# A nanobody against a Bacteroidota DUF306 protein

The surface in question was a helical stretch, with its neighbouring loops, on a DUF306 domain-containing protein from Bacteroidota. Leucine and methionine side chains lay there among polar and charged ones.

Target: MKQRNNYLLLVLTIILFASCTNKETRTIAGNWEVLTVNDLSSFEYPADFFINLETMKIVGFSGCNRFFGSIKTLDNSLVFDKMGGTRKACPDMTSENLFLMAMQEVKSFSFNNENLQLLNENNEVLITLKSIAEEEEEE

Starting nanobody: EVQLVESGGGLVQAGGSLRLSCVASGITVSSNALAWYRQPPGNERDWVATIYKILSAYADSVKGRFTVSRDNAKNTLYLQMNSLEPEDTATYYCWDHKNKIWGQGTLVTVSS

A model of the two together, with the target as the first chain:
Amino acid sequence: MKQRNNYLLLVLTIILFASCTNKETRTIAGNWEVLTVNDLSSFEYPADFFINLETMKIVGFSGCNRFFGSIKTLDNSLVFDKMGGTRKACPDMTSENLFLMAMQEVKSFSFNNENLQLLNENNEVLITLKSIAEEEEEE
Amino acid sequence: EVQLVESGGGLVQAGGSLRLSCVASGITVSSNALAWYRQPPGNERDWVATIYKILSAYADSVKGRFTVSRDNAKNTLYLQMNSLEPEDTATYYCWDHKNKIWGQGTLVTVSS
Repeated sequence: MKQRNNYLLLVLTIILFASCTNKETRTIAGNWEVLTVNDLSSFEYPADFFINLETMKIVGFSGCNRFFGSIKTLDNSLVFDKMGGTRKACPDMTSENLFLMAMQEVKSFSFNNENLQLLNENNEVLITLKSIAEEEEEE
Repeated sequence: EVQLVESGGGLVQAGGSLRLSCVASGITVSSNALAWYRQPPGNERDWVATIYKILSAYADSVKGRFTVSRDNAKNTLYLQMNSLEPEDTATYYCWDHKNKIWGQGTLVTVSS
């Protein structure tokens, strides 16, 4: 008799905990394509990059060159440093240099719907990103 | 017709200053990404500075010495060059990113 009541209370407790886990946790890790740099969206070759939070590294394409760097992040703070890359010259370097300069001004991030926004110290949006699906590579 | 016309180049002693101007027509400098490039004698064209809205970016070789700005009322892009070095000797070009248009250039010669 008494043992059956204890199991009933235990089952009710488990059900309540299950209903609190519906929310999805989003992360800055993974592959990102740049949609805008300070609302400029006309890119011939959009930048893209990969954030690895296990190594605290970023690697990517800045529009002409490959680039790499280090990441420092805590809560919603985000800083890129030790940035380097290849030094190929392209006829138009303007988009790449705006992107790379915007990356150096990043101080934090936020999510807006499905997009990641990188912000400056005044909470102005510097870069808007969409996640790149991790499906296929043909390599 | 988009046109960009640079001016303000000349001969200056090392340590001196110059301000270059780029007068635009057919575009609005406040709403377009604009840049300065330079071509040293016998070399390829190198990026110097870009301005777009709240962003300005500079090549490492000119940071702290050069400032890009614009005057919207005059539809003009500026490059303020301070603490000039002989390595800054080049023809300086204005560039409009949207229309892929160069100006004709203005020569800056820095003597030691």

All structures and binding effects here were model predictions, and experiments might show otherwise. Residues are numbered sequentially along each chain, not by an antibody scheme. Each step mutated the best design so far, called the reference, and was compared with it.

## CDR3 and CDR2

The first step put arginine in place of the binder's Lys98, in CDR3. The starting design could not be placed reliably on the target, so none of its residues had assignable contacts. In the prediction, the variant behaved as a binder roughly equivalent to the reference. Its placement was still uncertain, and lysine stayed.

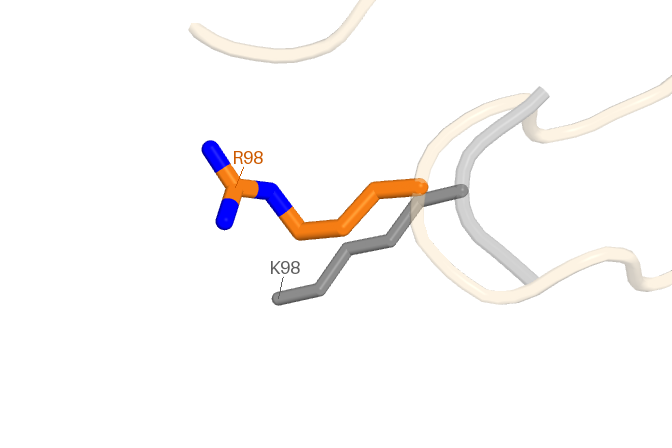
Arginine in place of binder Lys98, with no target residue near enough to draw; close-ups show old side chains in gray, new ones in orange and target residues in blue. The close-ups each come from a single predicted structure, whose polar contacts are dashed; the text follows the consensus of the predictions, so the two can differ.

Next came glutamine in place of the binder's Thr50, in CDR2, whose partners were likewise unknown. This variant's predicted binding underperformed the reference. No dependable complex emerged to explain why, and threonine remained.

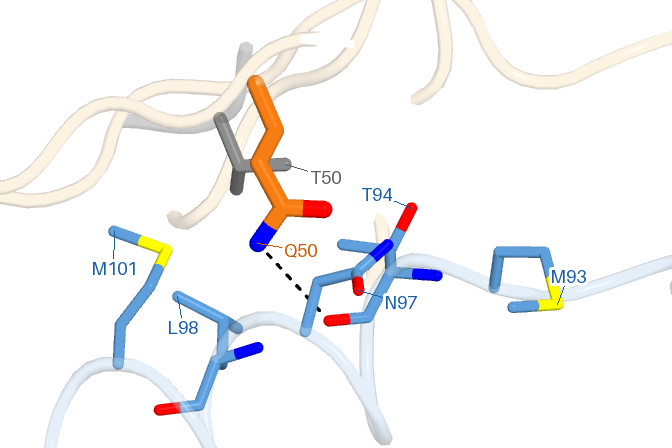
Glutamine in place of binder Thr50, with target Met93, Thr94, Asn97, Leu98 and Met101.

With arginine in place of the binder's Lys100, another CDR3 residue without defined contacts, the modelled interaction kept about the strength of the reference. The arginine formed a salt bridge with target Asp92, but that brought no clear advantage and the mutation was dropped.

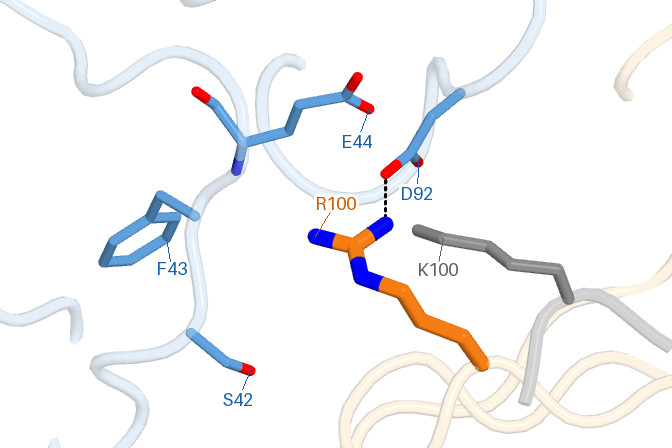
Arginine in place of binder Lys100, with target Ser42, Phe43, Glu44 and Asp92.

Tyrosine was then tried in place of Thr50, still on the unplaced starting binder. The variant was predicted to be a compromised binder and was set aside. Its position on the target remained unresolved, though the shared result with glutamine suggested that larger side chains were unwelcome here.

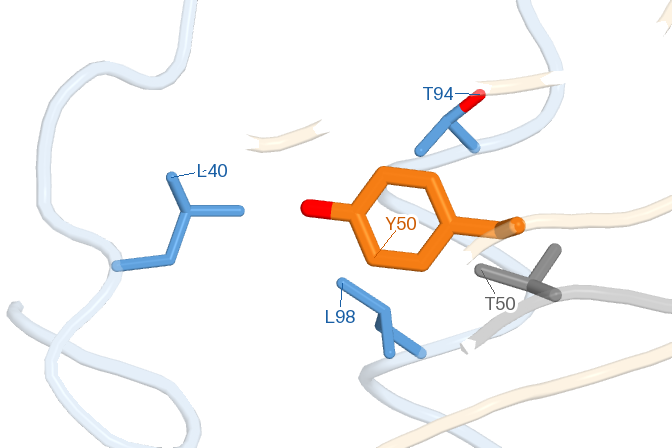
Tyrosine in place of binder Thr50, with target Leu40, Thr94 and Leu98.

The following step put tryptophan in place of the binder's Tyr52, a CDR2 residue with no established partners. Predicted binding far outperformed the reference, and the variant took over that role. The complex was now well defined, with Trp52 lying against target Asn38 and Leu98 and hydrogen bonding to the Asn38 backbone. An indole offers a broad nonpolar face and an NH donor, which probably let it tie the target's helix and adjacent loop into one site.

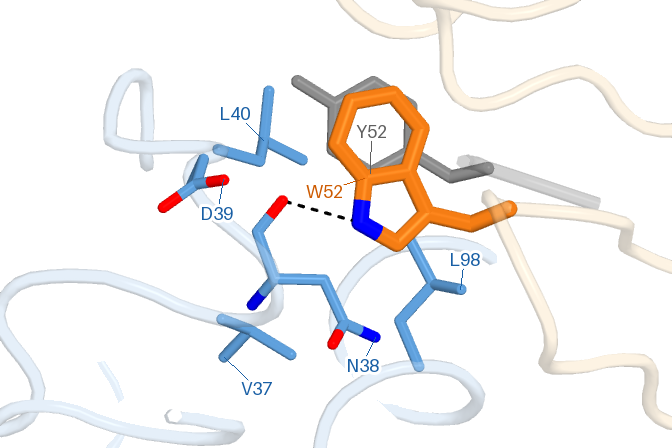
Tryptophan in place of binder Tyr52, with target Val37, Asn38, Asp39, Leu40 and Leu98.

Two binder mutations then came together: serine in place of Ala57 in CDR2, and arginine in place of Lys98. The alanine had rested on target Met101, while the lysine had no lasting partner. The computed interaction gained strength over the reference, and both were carried forward.

Ser57 only grazed target Asn97 and Met101, whereas Arg98 hydrogen bonded to the backbone of target Asn38 and lay against Leu40. The binder's framework Trp47 also gained a hydrogen bond to target Asn97. Arginine's hold on the loop was a plausible contributor, but neither mutation was tested alone in this background.

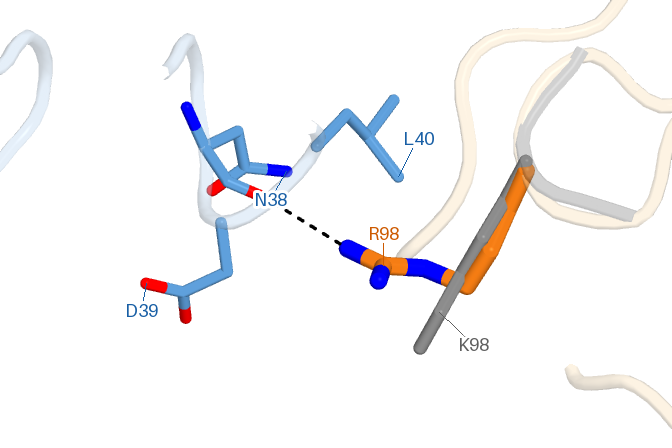
Arginine in place of binder Lys98, with target Asn38, Asp39 and Leu40, and the old binder overlaid on the new pose.

## Along the target helix, from Thr94 to Glu105

Serine was put in place of the binder's Ala35, a CDR1 residue in light contact with target Thr94. The variant behaved as a severely compromised binder in the prediction and was discarded. It no longer had a dependable position on the target. Perhaps the hydroxyl was enclosed without a hydrogen-bonding partner, but there were no contacts to confirm that.

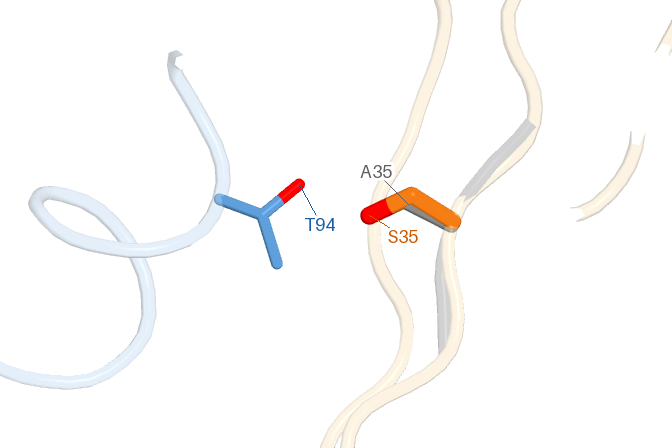
Serine in place of binder Ala35, overlaid on the earlier pose, with target Thr94.

In CDR2, tyrosine went in place of the binder's Leu55, which had leaned on target Met101. Modelled binding outperformed the reference, and the mutation was kept. Tyr55 preserved the methionine contact and extended to target Gln104 and Glu105, while binder Lys53 also settled against Glu105. The ring probably helped by covering more of the helix without giving up nonpolar packing.

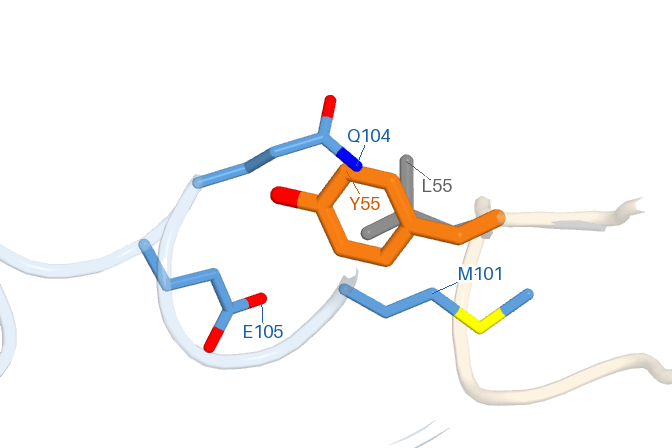
Tyrosine in place of binder Leu55, with target Met101, Gln104 and Glu105.

Phenylalanine was next put in place of the binder's Ala33, in CDR1, whose methyl group sat against target Leu98. The predicted interaction lost a great deal of strength against the reference, so alanine stayed. No reliable complex remained, most likely because a phenyl ring could not fit where a methyl already met the target.

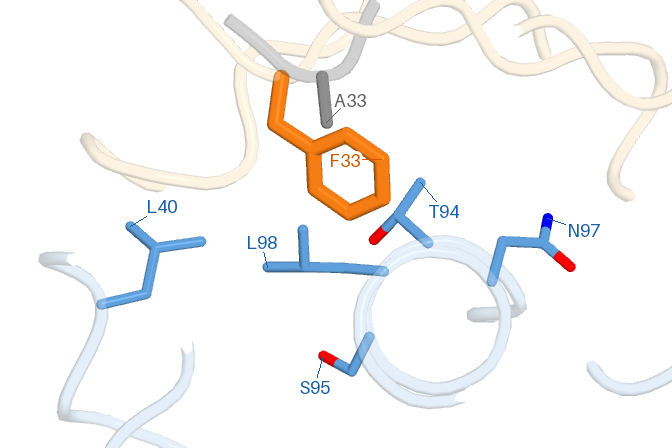
Phenylalanine in place of binder Ala33, with target Leu40, Thr94, Ser95, Asn97 and Leu98.

Another step combined lysine in place of the binder's Ala35 with tyrosine in place of its Trp95, in CDR3. Both original residues met target Thr94, the alanine only faintly. The variant was predicted to be a much poorer binder and was not kept. Its placement became uncertain. Burying a charge or shrinking the aromatic surface could each have been responsible, although the earlier serine had already suggested that position 35 was sensitive.

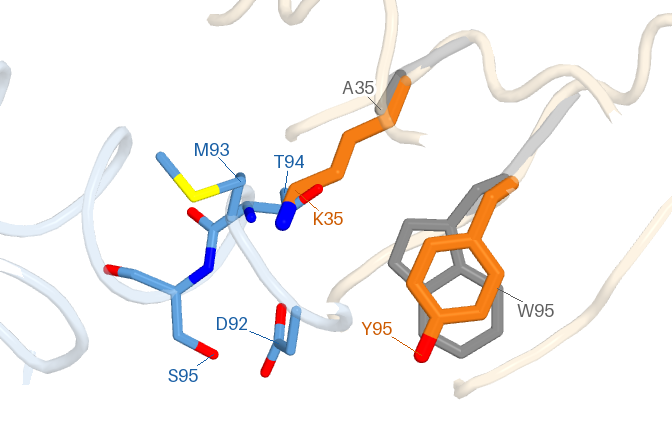
Lysine in place of binder Ala35 and tyrosine in place of Trp95, overlaid on the earlier pose, with target Asp92, Met93, Thr94 and Ser95.

Within the binder's CDR1, aspartate in place of Thr28 was paired with glycine in place of Ala33. The threonine had no persistent contact, and the alanine touched target Leu98. This variant's computed binding outperformed the reference, and both mutations were adopted.

Asp28 found no steady partner either, and Gly33 merely brushed target Leu98. However, binder Thr50 and His97 now closed against that leucine, and binder Tyr55 hydrogen bonded to target Glu105. The framework gave up hydrogen bonds from Tyr37 to the target's Thr94 backbone and from Trp47 to its Asn97. Removing the methyl may have let the helix settle differently, consistent with the phenylalanine result, but an effect of Asp28 could not be excluded.

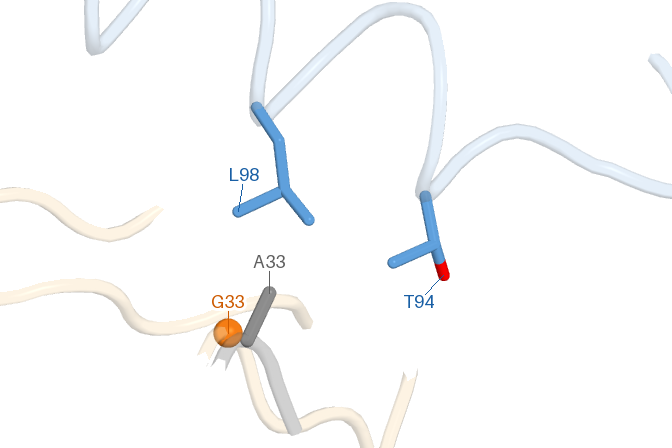
Glycine in place of binder Ala33, with target Thr94 and Leu98.

## The target loop around Asn38

Tryptophan was put in place of the binder's Arg98, which had hydrogen bonded to the target's Asn38 backbone and rested on its Leu40. The modelled interaction lost strength against the reference, and arginine was retained. The tryptophan lay on target Leu98 instead. Binder Tyr37 and Trp47 recovered their hydrogen bonds and His97 reached target Leu40, but binder Thr50 parted from target Leu98, as did Trp52 from target Glu105. The gains apparently did not repay those losses and the missing bond to the loop.

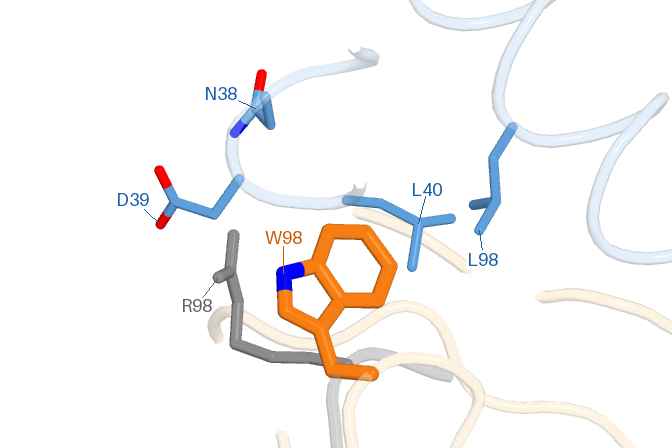
Tryptophan in place of binder Arg98, with target Asn38, Asp39, Leu40 and Leu98.

## CDR2 around target Met101

Arginine went in place of the binder's Thr50, which by now hydrogen bonded to target Asn97 and nestled among Asn97, Leu98 and Met101. The variant behaved as a far weaker binder in the prediction, and threonine stayed. The complex could no longer be placed with confidence. Glutamine, tyrosine and arginine differ chemically but are all larger than threonine, so limited room was the simplest common explanation.

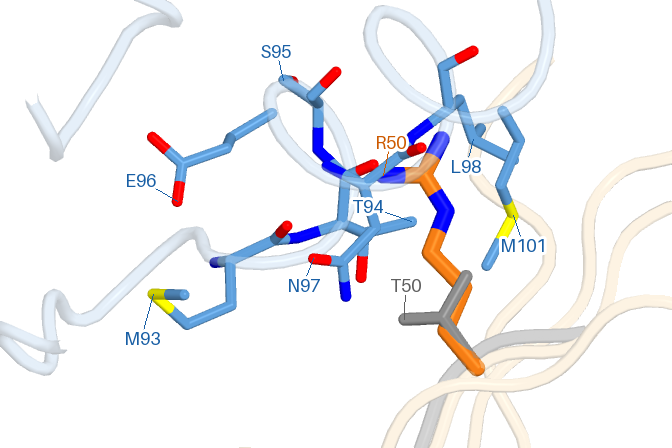
Arginine in place of binder Thr50, overlaid on the earlier pose, with target Met93 through Leu98 and Met101.

Arginine in place of the binder's Tyr55 was then combined with lysine in place of its Arg98. Tyr55 had covered target Met101, Gln104 and Glu105, hydrogen bonding to the glutamate, while Arg98 held target Asn38 and Leu40. Predicted binding underperformed the reference, and neither mutation was kept. Arg55 still touched target Met101 and Gln104 and formed a salt bridge with Glu105. Lys98 lay against target Asp39 and Leu40, pairing its charge with the aspartate. Such pairs compete with water, and these seemingly returned less than the contacts they replaced.

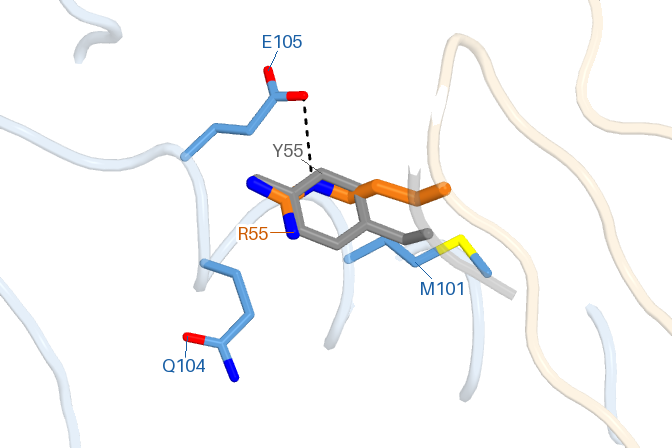
Arginine in place of binder Tyr55 in the double mutant, with target Met101, Gln104 and Glu105.

Arginine in place of the binder's Tyr55 was also tried alone, removing the same ring from target Met101, Gln104 and Glu105. The computed interaction lost much of its strength against the reference, which stood. Yet Arg55 touched target Met101, lay against and hydrogen bonded to Gln104, and formed a salt bridge with Glu105. Elsewhere, binder Arg98 paired with target Asp39 and Tyr37 regained the target's Thr94 backbone, while binder Thr50 lost target Leu98.

The added polar contacts apparently could not replace aromatic packing. The milder predicted loss in the double mutant hinted that Lys98 had softened the damage in that setting.

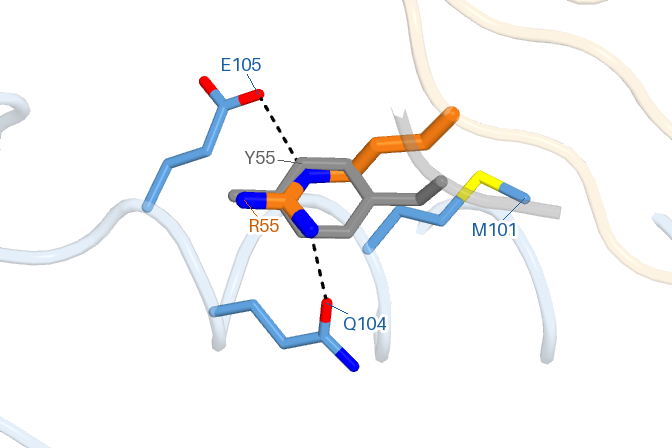
Arginine alone in place of binder Tyr55, with target Met101, Gln104 and Glu105.

Alanine in place of the binder's Tyr55 cut the side chain spanning target Met101, Gln104 and Glu105 back to a methyl. The variant was predicted to be a greatly compromised binder and was rejected. It had no trustworthy placement. With leucine and arginine also behind tyrosine, this position appeared to need both reach and a flat packing surface.

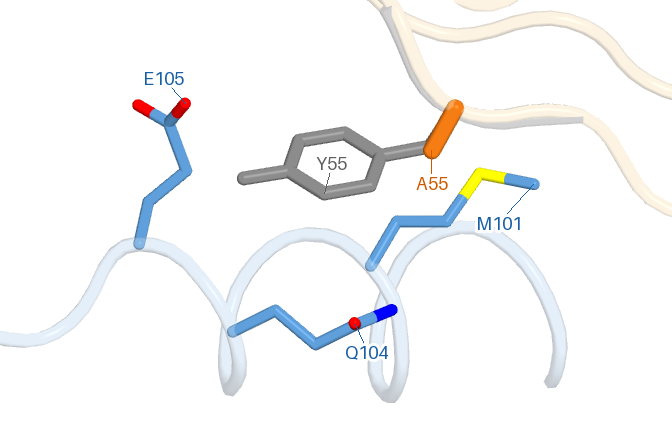
Alanine in place of binder Tyr55, overlaid on the earlier pose, with target Met101, Gln104 and Glu105.

## The whole interface

The best design carried Asp28, Gly33, Trp52, Tyr55, Ser57 and Arg98. It was predicted to bind far better than the start, through a confidently modelled interface.

Final nanobody: EVQLVESGGGLVQAGGSLRLSCVASGIDVSSNGLAWYRQPPGNERDWVATIWKIYSSYADSVKGRFTVSRDNAKNTLYLQMNSLEPEDTATYYCWDHRNKIWGQGTLVTVSS

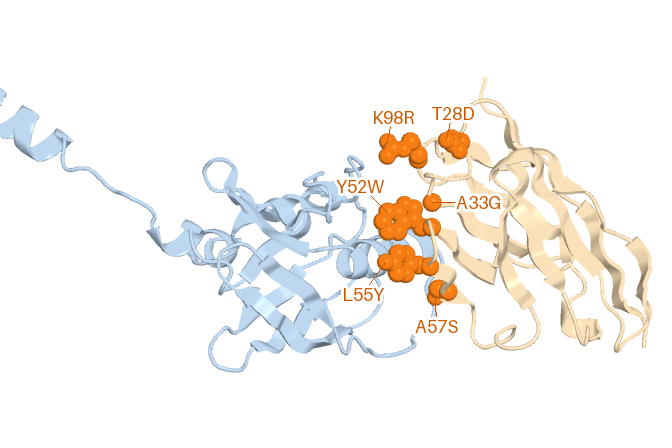
The final complex, with the target pale blue, the binder pale orange and side chains that differ from the start as orange spheres.

The predictions favored a binder that covered target Leu98 and Met101 with aromatic side chains able to hydrogen bond at their edges. Binder Trp52 spanned the helix and the Asn38 loop, and Tyr55 extended the cover to target Gln104 and Glu105. At binder position 98, arginine reached the loop backbone and was preferred to tryptophan.

Around these, binder Tyr37 and Trp95 met target Thr94, His97 hydrogen bonded to target Ser95, and Trp47 lay on target Met93 and Asn97. Binder Lys53 and Asp60 formed salt bridges with target Glu105 and Arg87 respectively, although binder Lys63 put a like charge near that arginine. None of these supporting residues was tested alone.

Close to the helix, the predictions favored small binder residues: threonine at 50, alanine at 35, and glycine at 33, the last adopted together with Asp28. They argued against bulk at 33 or 50, against even a small polar group at 35, and against trading the ring at 55 for a short side chain or a salt bridge.